Nanobody substitutions at a helical face of FliJ

A methionine, its flexible nonpolar side chain within reach of both CDR1 and CDR3, lay in the middle of the helical site occupied by the starting nanobody. The target was the flagellar protein FliJ from Latilactobacillus fuchuensis. All structures and binding outcomes here were predicted by computer, and none was measured.

Target: MVTSQREALRTKQAVLEADYRQSKRLMVAMADQVQFEKRQNATDLEALYQRYHYVMQAVAVDVDHTSLMNQLATTRNEIDQLLNHHQSAIKEQIESNEAQYRKTQQNLLEK

Starting nanobody: QVQLVESGGGLVQAGDSLRLSCAASGRTSSLYLVGWFRQALGKEREFVAVIRGDDDKTYYTDSVKGRFTISRDNAKNTVYLQMNSLKPEDTAVYYCARPKLLSSVSSNPIGYFGYWGQGTQVTVSS

In silico complex, binder last:
């Protein structure tokens, strides 16, 4: 490298890229974790429903389950919507961080 | 309530290995994402490694890739960080952490982690 100013610029660019890449990896991992939570929510509620039916049949109680099923469906939908919103917010932040990274890179090169 | 307790830190020489443990206690399963972070004196806390919940996919910061390995033992509810070929620049307090779902989204992803241990000191002499 011929000049110390050029080498300092390359070092700044490398640090910025590494920080951006590592931040993105973590955010992608978190978004993927939210997708896993959505699948687990559906599985947990189905398992709860099946255990409820098993107990009620085992004690020979003839009960109308419609109200409980409606409450479970409402809760499931609300949790799914909260998780969907959170996942979308993470994905939007990933895009915003990329835009900021590109802007910072451009400003660094134009100085 | 979730409590995370790190252990396995210590004073070692460059080139040595250490294995850190992160034990989770409380009612919450630790099947989900767990990360290791570190904070050197006078510096901000930084990402080291993360292991994803359902398929154990792993991610590492570039400076530790190939030297550090994160793993999980679900039977013991414990996450490990195997640190090989340690360097003086690895000296820091090491923290394990878990996300808090629906935490605020910010430009810095460390904010997604809402449950933290108290940390374990790793010191690597040259």
């Amino acid at each position: 490298m011929v000049t110390s100013q050029r080498e300092a610029l390359r070092t700044k660019q490398a640090v910025l890229e590494a920080d951006y890449r590592q931040s993105k990896r973590l955010m992608v991992a978190m978004a993927d974790q939210v997708q896993f939570e959505k699948r687990q929510n559906a599985t947990d509620l189905e398992a709860l429903y099946q255990r409820y039916h098993y107990v009620m049949q085992a004690v020979a109680v003839d009960v109308d389950h419609t109200s409980l099923m409606n409450q479970l469906a409402t809760t499931r939908n609300e949790i799914d919507q909260l998780l969907n919103h959170h996942q979308s917010a993470i994905k939007e932040q990933i895009e915003s961080n990329e835009a900021q990274y590109r802007k910072t890179q451009q400003n660094l090169l134009e100085k | 309530q979730v409590q995370l307790v790190e252990s396995g830190g210590g004073l070692v020489q460059a080139g040595d290995s250490l294995r850190l443990s992160c034990a989770a206690s409380g009612r919450t399963s630790s099947l989900y994402l767990v990360g290791w972070f570190r904070q050197a004196l006078g510096k901000e806390r930084e990402f080291v490694a993360v292991i994803r919940g359902d398929d154990d996919k792993t991610y590492y910061t570039d400076s530790v890739k190939g030297r550090f390995t994160i793993s999980r033992d679900n039977a013991k509810n414990t996450v490990y960080l195997q640190m090989n070929s340690l360097k003086p620049e690895d000296t820091a307090v090491y923290y394990c952490a878990r996300p808090k779902l629906l935490s605020s989204v910010s430009s810095n992803p460390i904010g997604y982690f809402g449950y933290w241990g108290q940390g374990t000191q790793v010191t690597v002499s040259s």

Nanobody numbering runs sequentially along the chain. That methionine, target Met30, initially met binder Leu33, Pro99 and Tyr112. Each variant was built on, and compared with, the best design so far, called the incumbent.

1. Introducing Tyr32Arg + Ser103Val left predicted affinity about unchanged. In CDR1, Tyr32 had rested against target Gln33 and Phe36, whereas arginine only grazed Gln33, Glu37 and Gln40. CDR3 position 103 brushed target His86 with either side chain. Binder Arg52 gained contact with target Ala29, while binder Asp54 lost its salt bridge to Arg39. The incumbent stayed.

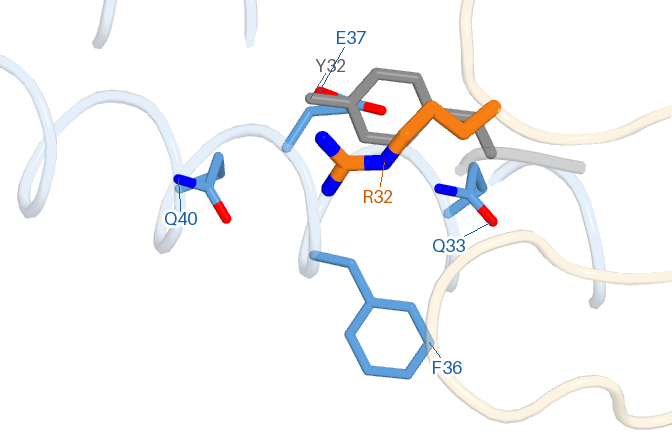
Tyr32Arg near target Gln33, Phe36, Glu37 and Gln40, with the old side chain gray, the new one orange and target residues blue. Throughout, dashed lines are the polar contacts of just the one model drawn; the description keeps to bonds found in a majority of the models.

2. Tyr32Asn + Val105His left the nanobody a far weaker predicted binder. Val105, in CDR3, had nestled against target Ala89, Ile90 and Gln93, and the variant could not be placed reliably. A larger, polar histidine may have fitted that patch poorly, but the loss of the Tyr32 ring could also have contributed.

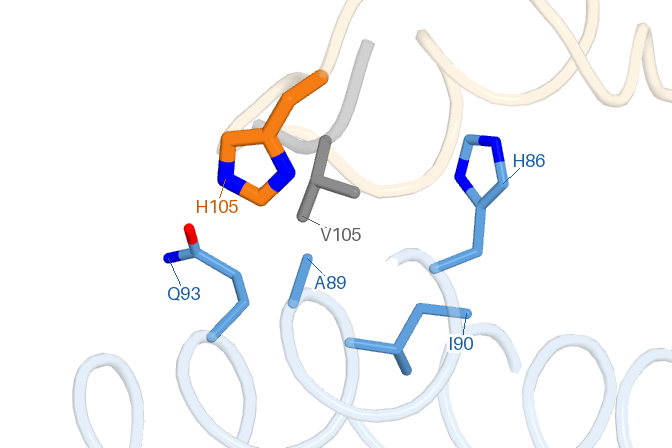
Val105His beside target His86, Ala89, Ile90 and Gln93.

3. With Ser107Arg in place, modelled binding stayed roughly level. This CDR3 position hydrogen-bonded to target Asn97 through its backbone, a bond arginine preserved. Binder Phe113 lost contact with target Leu26, and the substitution was not kept.

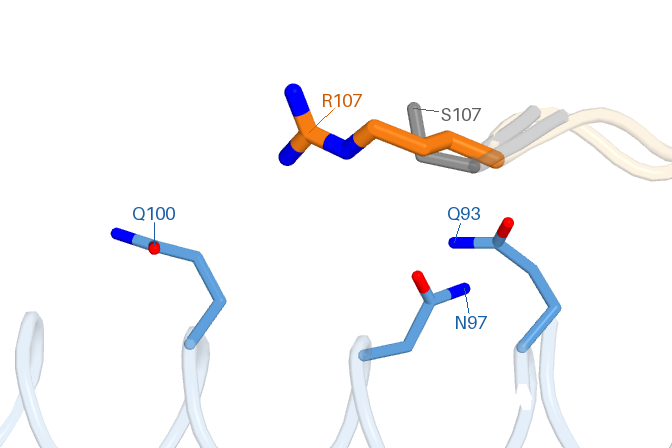
Ser107Arg beside target Gln93, Asn97 and Gln100.

4. The Ser106Lys change seemed to hurt predicted binding. The CDR3 serine had only skimmed target Met27 and Gln93, and lysine gave no dependable pose. Such light contacts did not explain the loss, though a long, charged side chain may have been hard to accommodate.

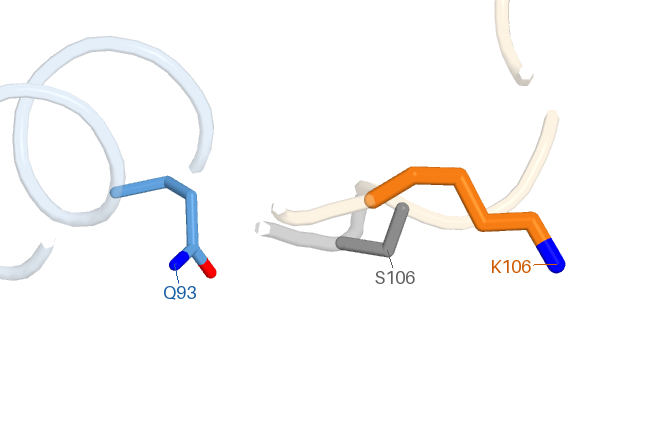
Ser106Lys near target Gln93.

5. Introducing Tyr112Ile sharply decreased predicted affinity. The CDR3 tyrosine had lain against target Met27 and Met30, and with isoleucine the binding geometry became uncertain. Methionines pack well against aromatic rings, and a shorter, branched side chain probably could not cover the same surface.

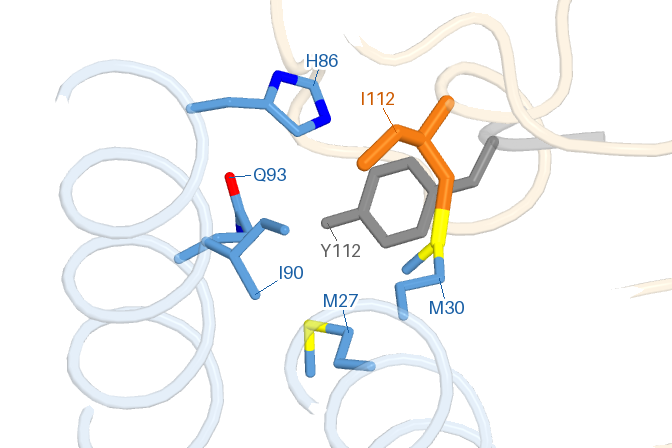
Tyr112Ile among target Met27, Met30, His86, Ile90 and Gln93.

6. Leu102Ile + Pro109Thr left a much weaker binder in the prediction. Within CDR3, Leu102 had contacted target Leu82 and His86, while Pro109 sat on Ser23, Leu26 and Met27. No trustworthy pose emerged. Threonine may have loosened the loop and brought a hydroxyl onto nonpolar surface, but neither substitution was tested alone.

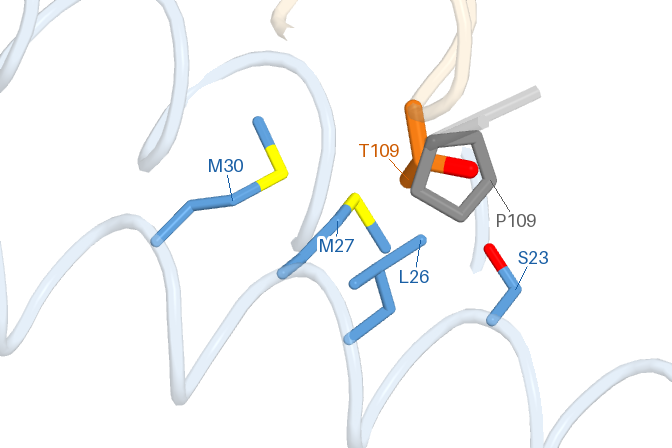
Pro109Thr beside target Ser23, Leu26, Met27 and Met30.

7. With Gly53Lys + Ser107Asn in place, computed binding fell steeply. Gly53, in CDR2, had made no lasting target contact, and Ser107 had supplied the backbone bond to target Asn97. The resulting complex was too uncertain to show which substitution was responsible.

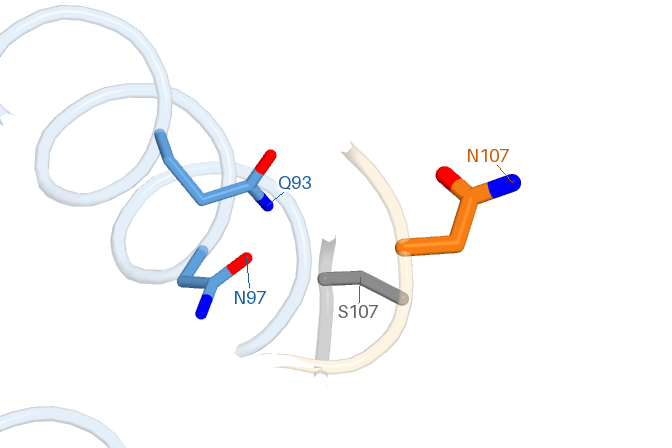
Ser107Asn near target Gln93 and Asn97.

8. The Leu102Asp change seemed to hurt predicted binding badly. Leucine had leaned on target Leu82 and His86, while aspartate yielded no reliable arrangement. Placing a carboxylate beside nonpolar surface, where it would lose water without adequate compensation, was a plausible cause.

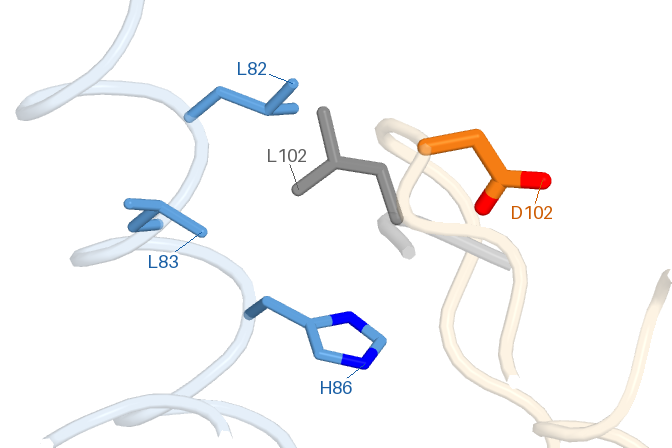
Leu102Asp near target Leu82, Leu83 and His86.

9. Introducing Asp54Arg left modelled affinity essentially unchanged. The CDR2 aspartate had touched target Phe36 and paired with Arg39, whereas arginine paired with target Asp32. With opposite charges available nearby, one salt bridge apparently substituted for another. Binder Arg52 gained target Ala29 and binder Phe113 lost Leu26. The starting design remained the incumbent.

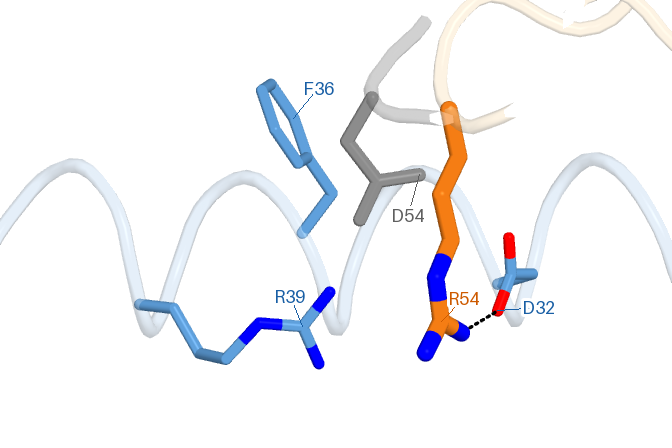
Asp54Arg near target Asp32, Phe36 and Arg39.

10. Arg52Val left the nanobody a stronger predicted binder. The CDR2 arginine had formed a salt bridge with target Asp32, which valine gave up while settling against Ala29. Binder Tyr32 now packed against target Asp32, and framework Asp62 paired with target Arg21. A compact nonpolar residue probably let the surfaces fit better, outweighing the lost charge pair. This variant became the incumbent.

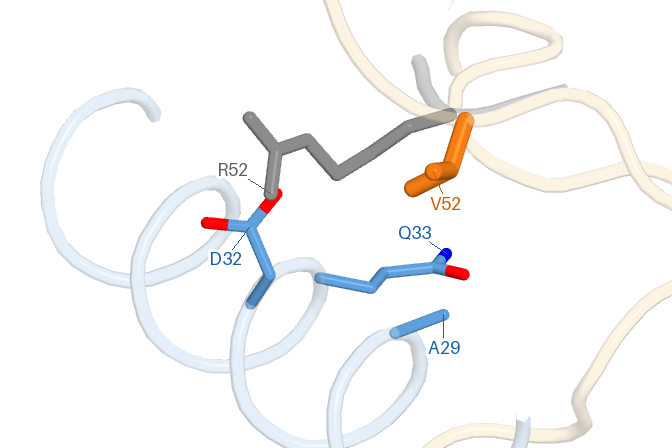
Arg52Val beside target Ala29, Asp32 and Gln33.

11. With Val105Ala in place, predicted binding dropped sharply. Valine had covered target Ala89, Ile90 and Gln93, and alanine produced no credible pose. Since the substitution removed just two methyl groups, the result suggested that this patch needed filling with nonpolar bulk.

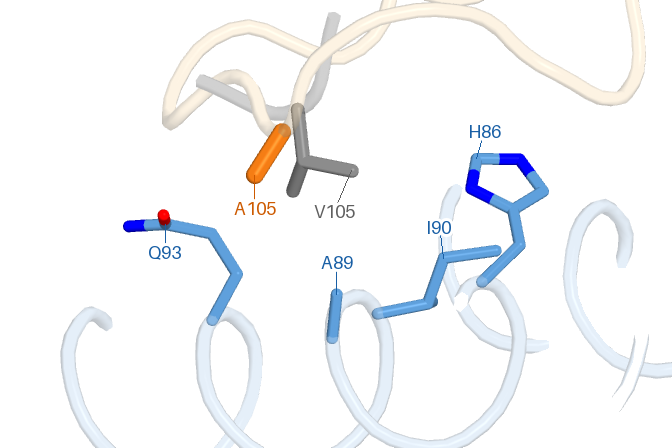
Val105Ala facing target His86, Ala89, Ile90 and Gln93.

12. The Val105Pro + Ser107Arg change seemed to hurt greatly in the model. Neither the packing around target Ile90 nor the bond to Asn97 could be assessed, as the placement was unreliable. Arg107 had been tolerated alone in the starting design, so proline, which constrains the backbone and lacks valine's branching, was the likelier cause.

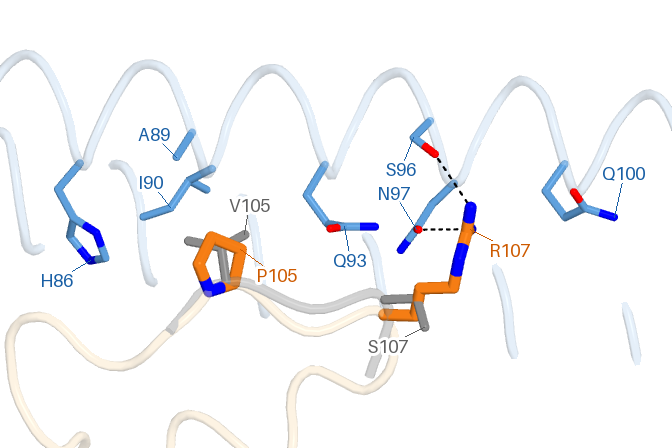
Val105Pro + Ser107Arg along target His86, Ala89, Ile90, Gln93, Ser96, Asn97 and Gln100.

13. Introducing Tyr32His + Tyr112Thr decreased predicted affinity. Histidine kept target Phe36 but lost tyrosine's contacts with Asp32 and Gln33, including a hydrogen bond to Asp32. Threonine kept target Met30 but lost Met27. Binder Pro99 and Leu101 also withdrew from target Met30 and Leu83, respectively. New CDR2 contacts, including a salt bridge from Lys57 to target Asp32, apparently could not compensate for the smaller side chains.

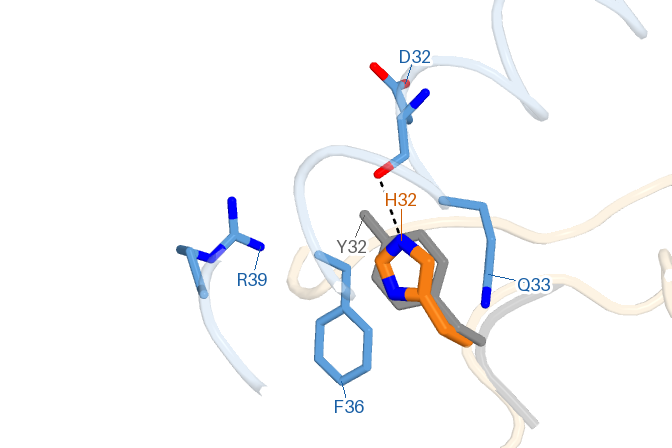
Tyr32His near target Asp32, Gln33, Phe36 and Arg39.

14. Ser107Asn left a far weaker predicted binder. The backbone bond to target Asn97 survived, so the contacts did not explain the decline. The result did suggest that asparagine alone could have accounted for the loss in variant 7.

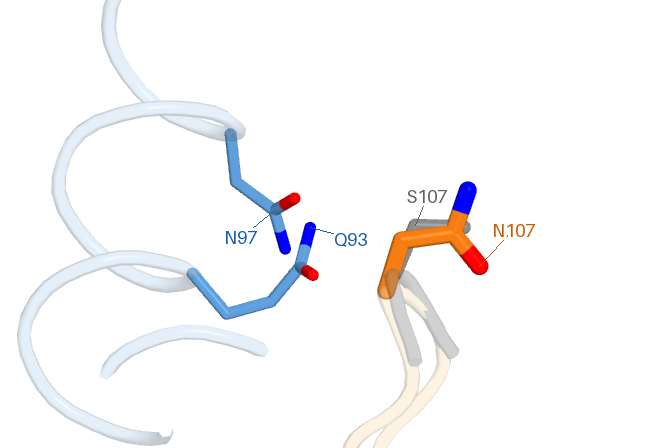
Ser107Asn beside target Gln93 and Asn97.

15. With Asp55Gly + Ser107Arg in place, computed binding rose. CDR2 position 55 made no sustained target contact before or after, while Arg107 kept the bond to target Asn97 and reached Gln100. Binder Phe37 gained target Leu26, Val50 shifted from Leu26 to Ala29, and Val52 gained Asp32. Binder Tyr32 and Tyr59 lost packing on target Asp32 and Arg25, respectively. Glycine may have let CDR2 resettle, but its contribution was not isolated. Both substitutions entered the incumbent.

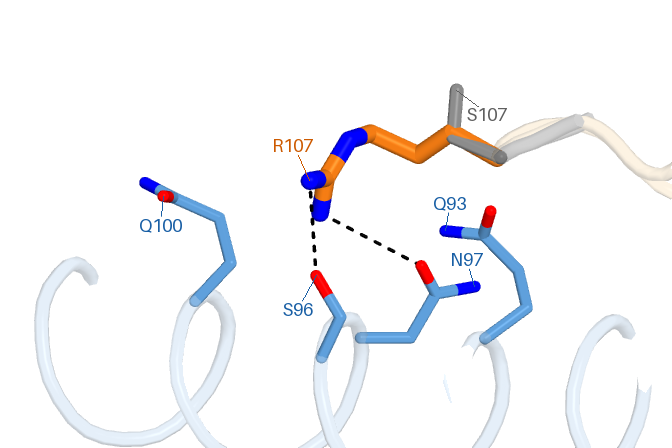
Ser107Arg near target Gln93, Ser96, Asn97 and Gln100.

16. The Leu102Gly + Ser104Arg change seemed to help predicted binding. Leu102 had by then lost its steady hold on the target, and neither CDR3 position made persistent contact before or after. Binder Val105 exchanged target Ala89 for Met30, and Tyr112 lost Met27 but hydrogen-bonded to His86. Binder Val50 regained target Leu26, while Pro99 left Met30. The benefit was probably indirect, through loop shape, and both substitutions were kept.

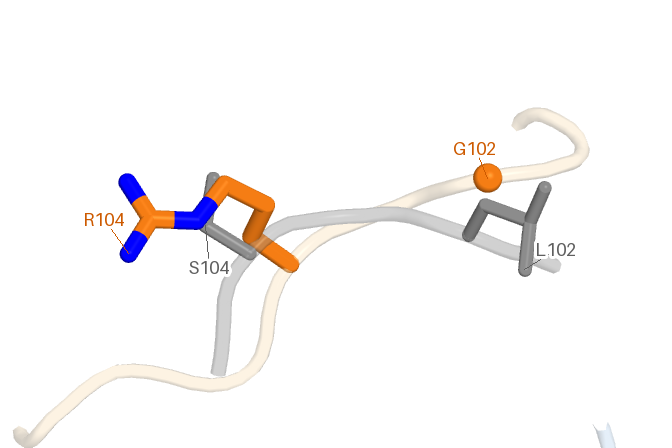
Leu102Gly + Ser104Arg, with no target residue close enough to be drawn.

The best design overall was variant 16, carrying Arg52Val + Asp55Gly + Leu102Gly + Ser104Arg + Ser107Arg. It was predicted to bind far better than the start, with moderate confidence in the modelled interface.

Final nanobody: QVQLVESGGGLVQAGDSLRLSCAASGRTSSLYLVGWFRQALGKEREFVAVIVGDGDKTYYTDSVKGRFTISRDNAKNTVYLQMNSLKPEDTAVYYCARPKLGSRVSRNPIGYFGYWGQGTQVTVSS

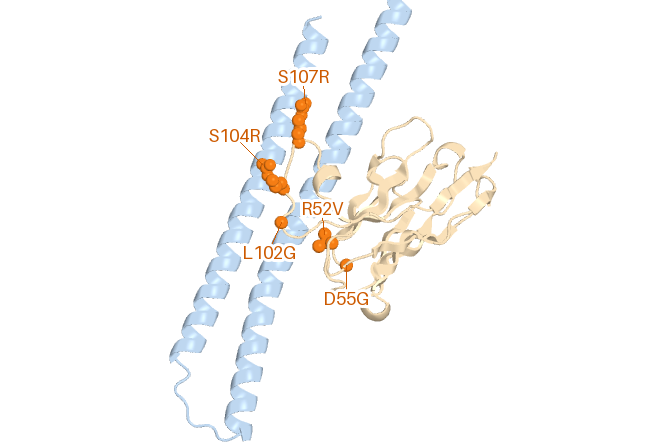
The whole final complex, with the target pale blue, the binder pale orange and side chains that differ from the start as orange spheres.

For this target, the predictions favored close nonpolar coverage of Leu26, Met27, Ala29, Met30 and Ile90. On the binder, that meant valine at 105, tyrosine at 112 and a compact valine in place of arginine at 52. Leu33, Phe37, Phe47, Val50, Pro109 and Phe113 completed the packing, though none was varied alone.

Polar contacts bordered this core in the final model. Binder Asp62 paired with target Arg21 and Arg25, Lys57 with Asp32, and Asp54 with Arg39, although arginine had served about equally at 54. Binder backbone at 31, 33 and 53 bonded to target Gln33, and at 107 to Asn97, where serine or arginine was acceptable. Glycines at 55 and 102 and arginine at 104 were favored only in the combinations tested.

The predictions argued against shrinking Val105, removing the ring at 112, or placing aspartate at 102, lysine at 106 or asparagine at 107. Histidine or proline at 105 and threonine at 109 were also suspect, on the weaker evidence of paired substitutions.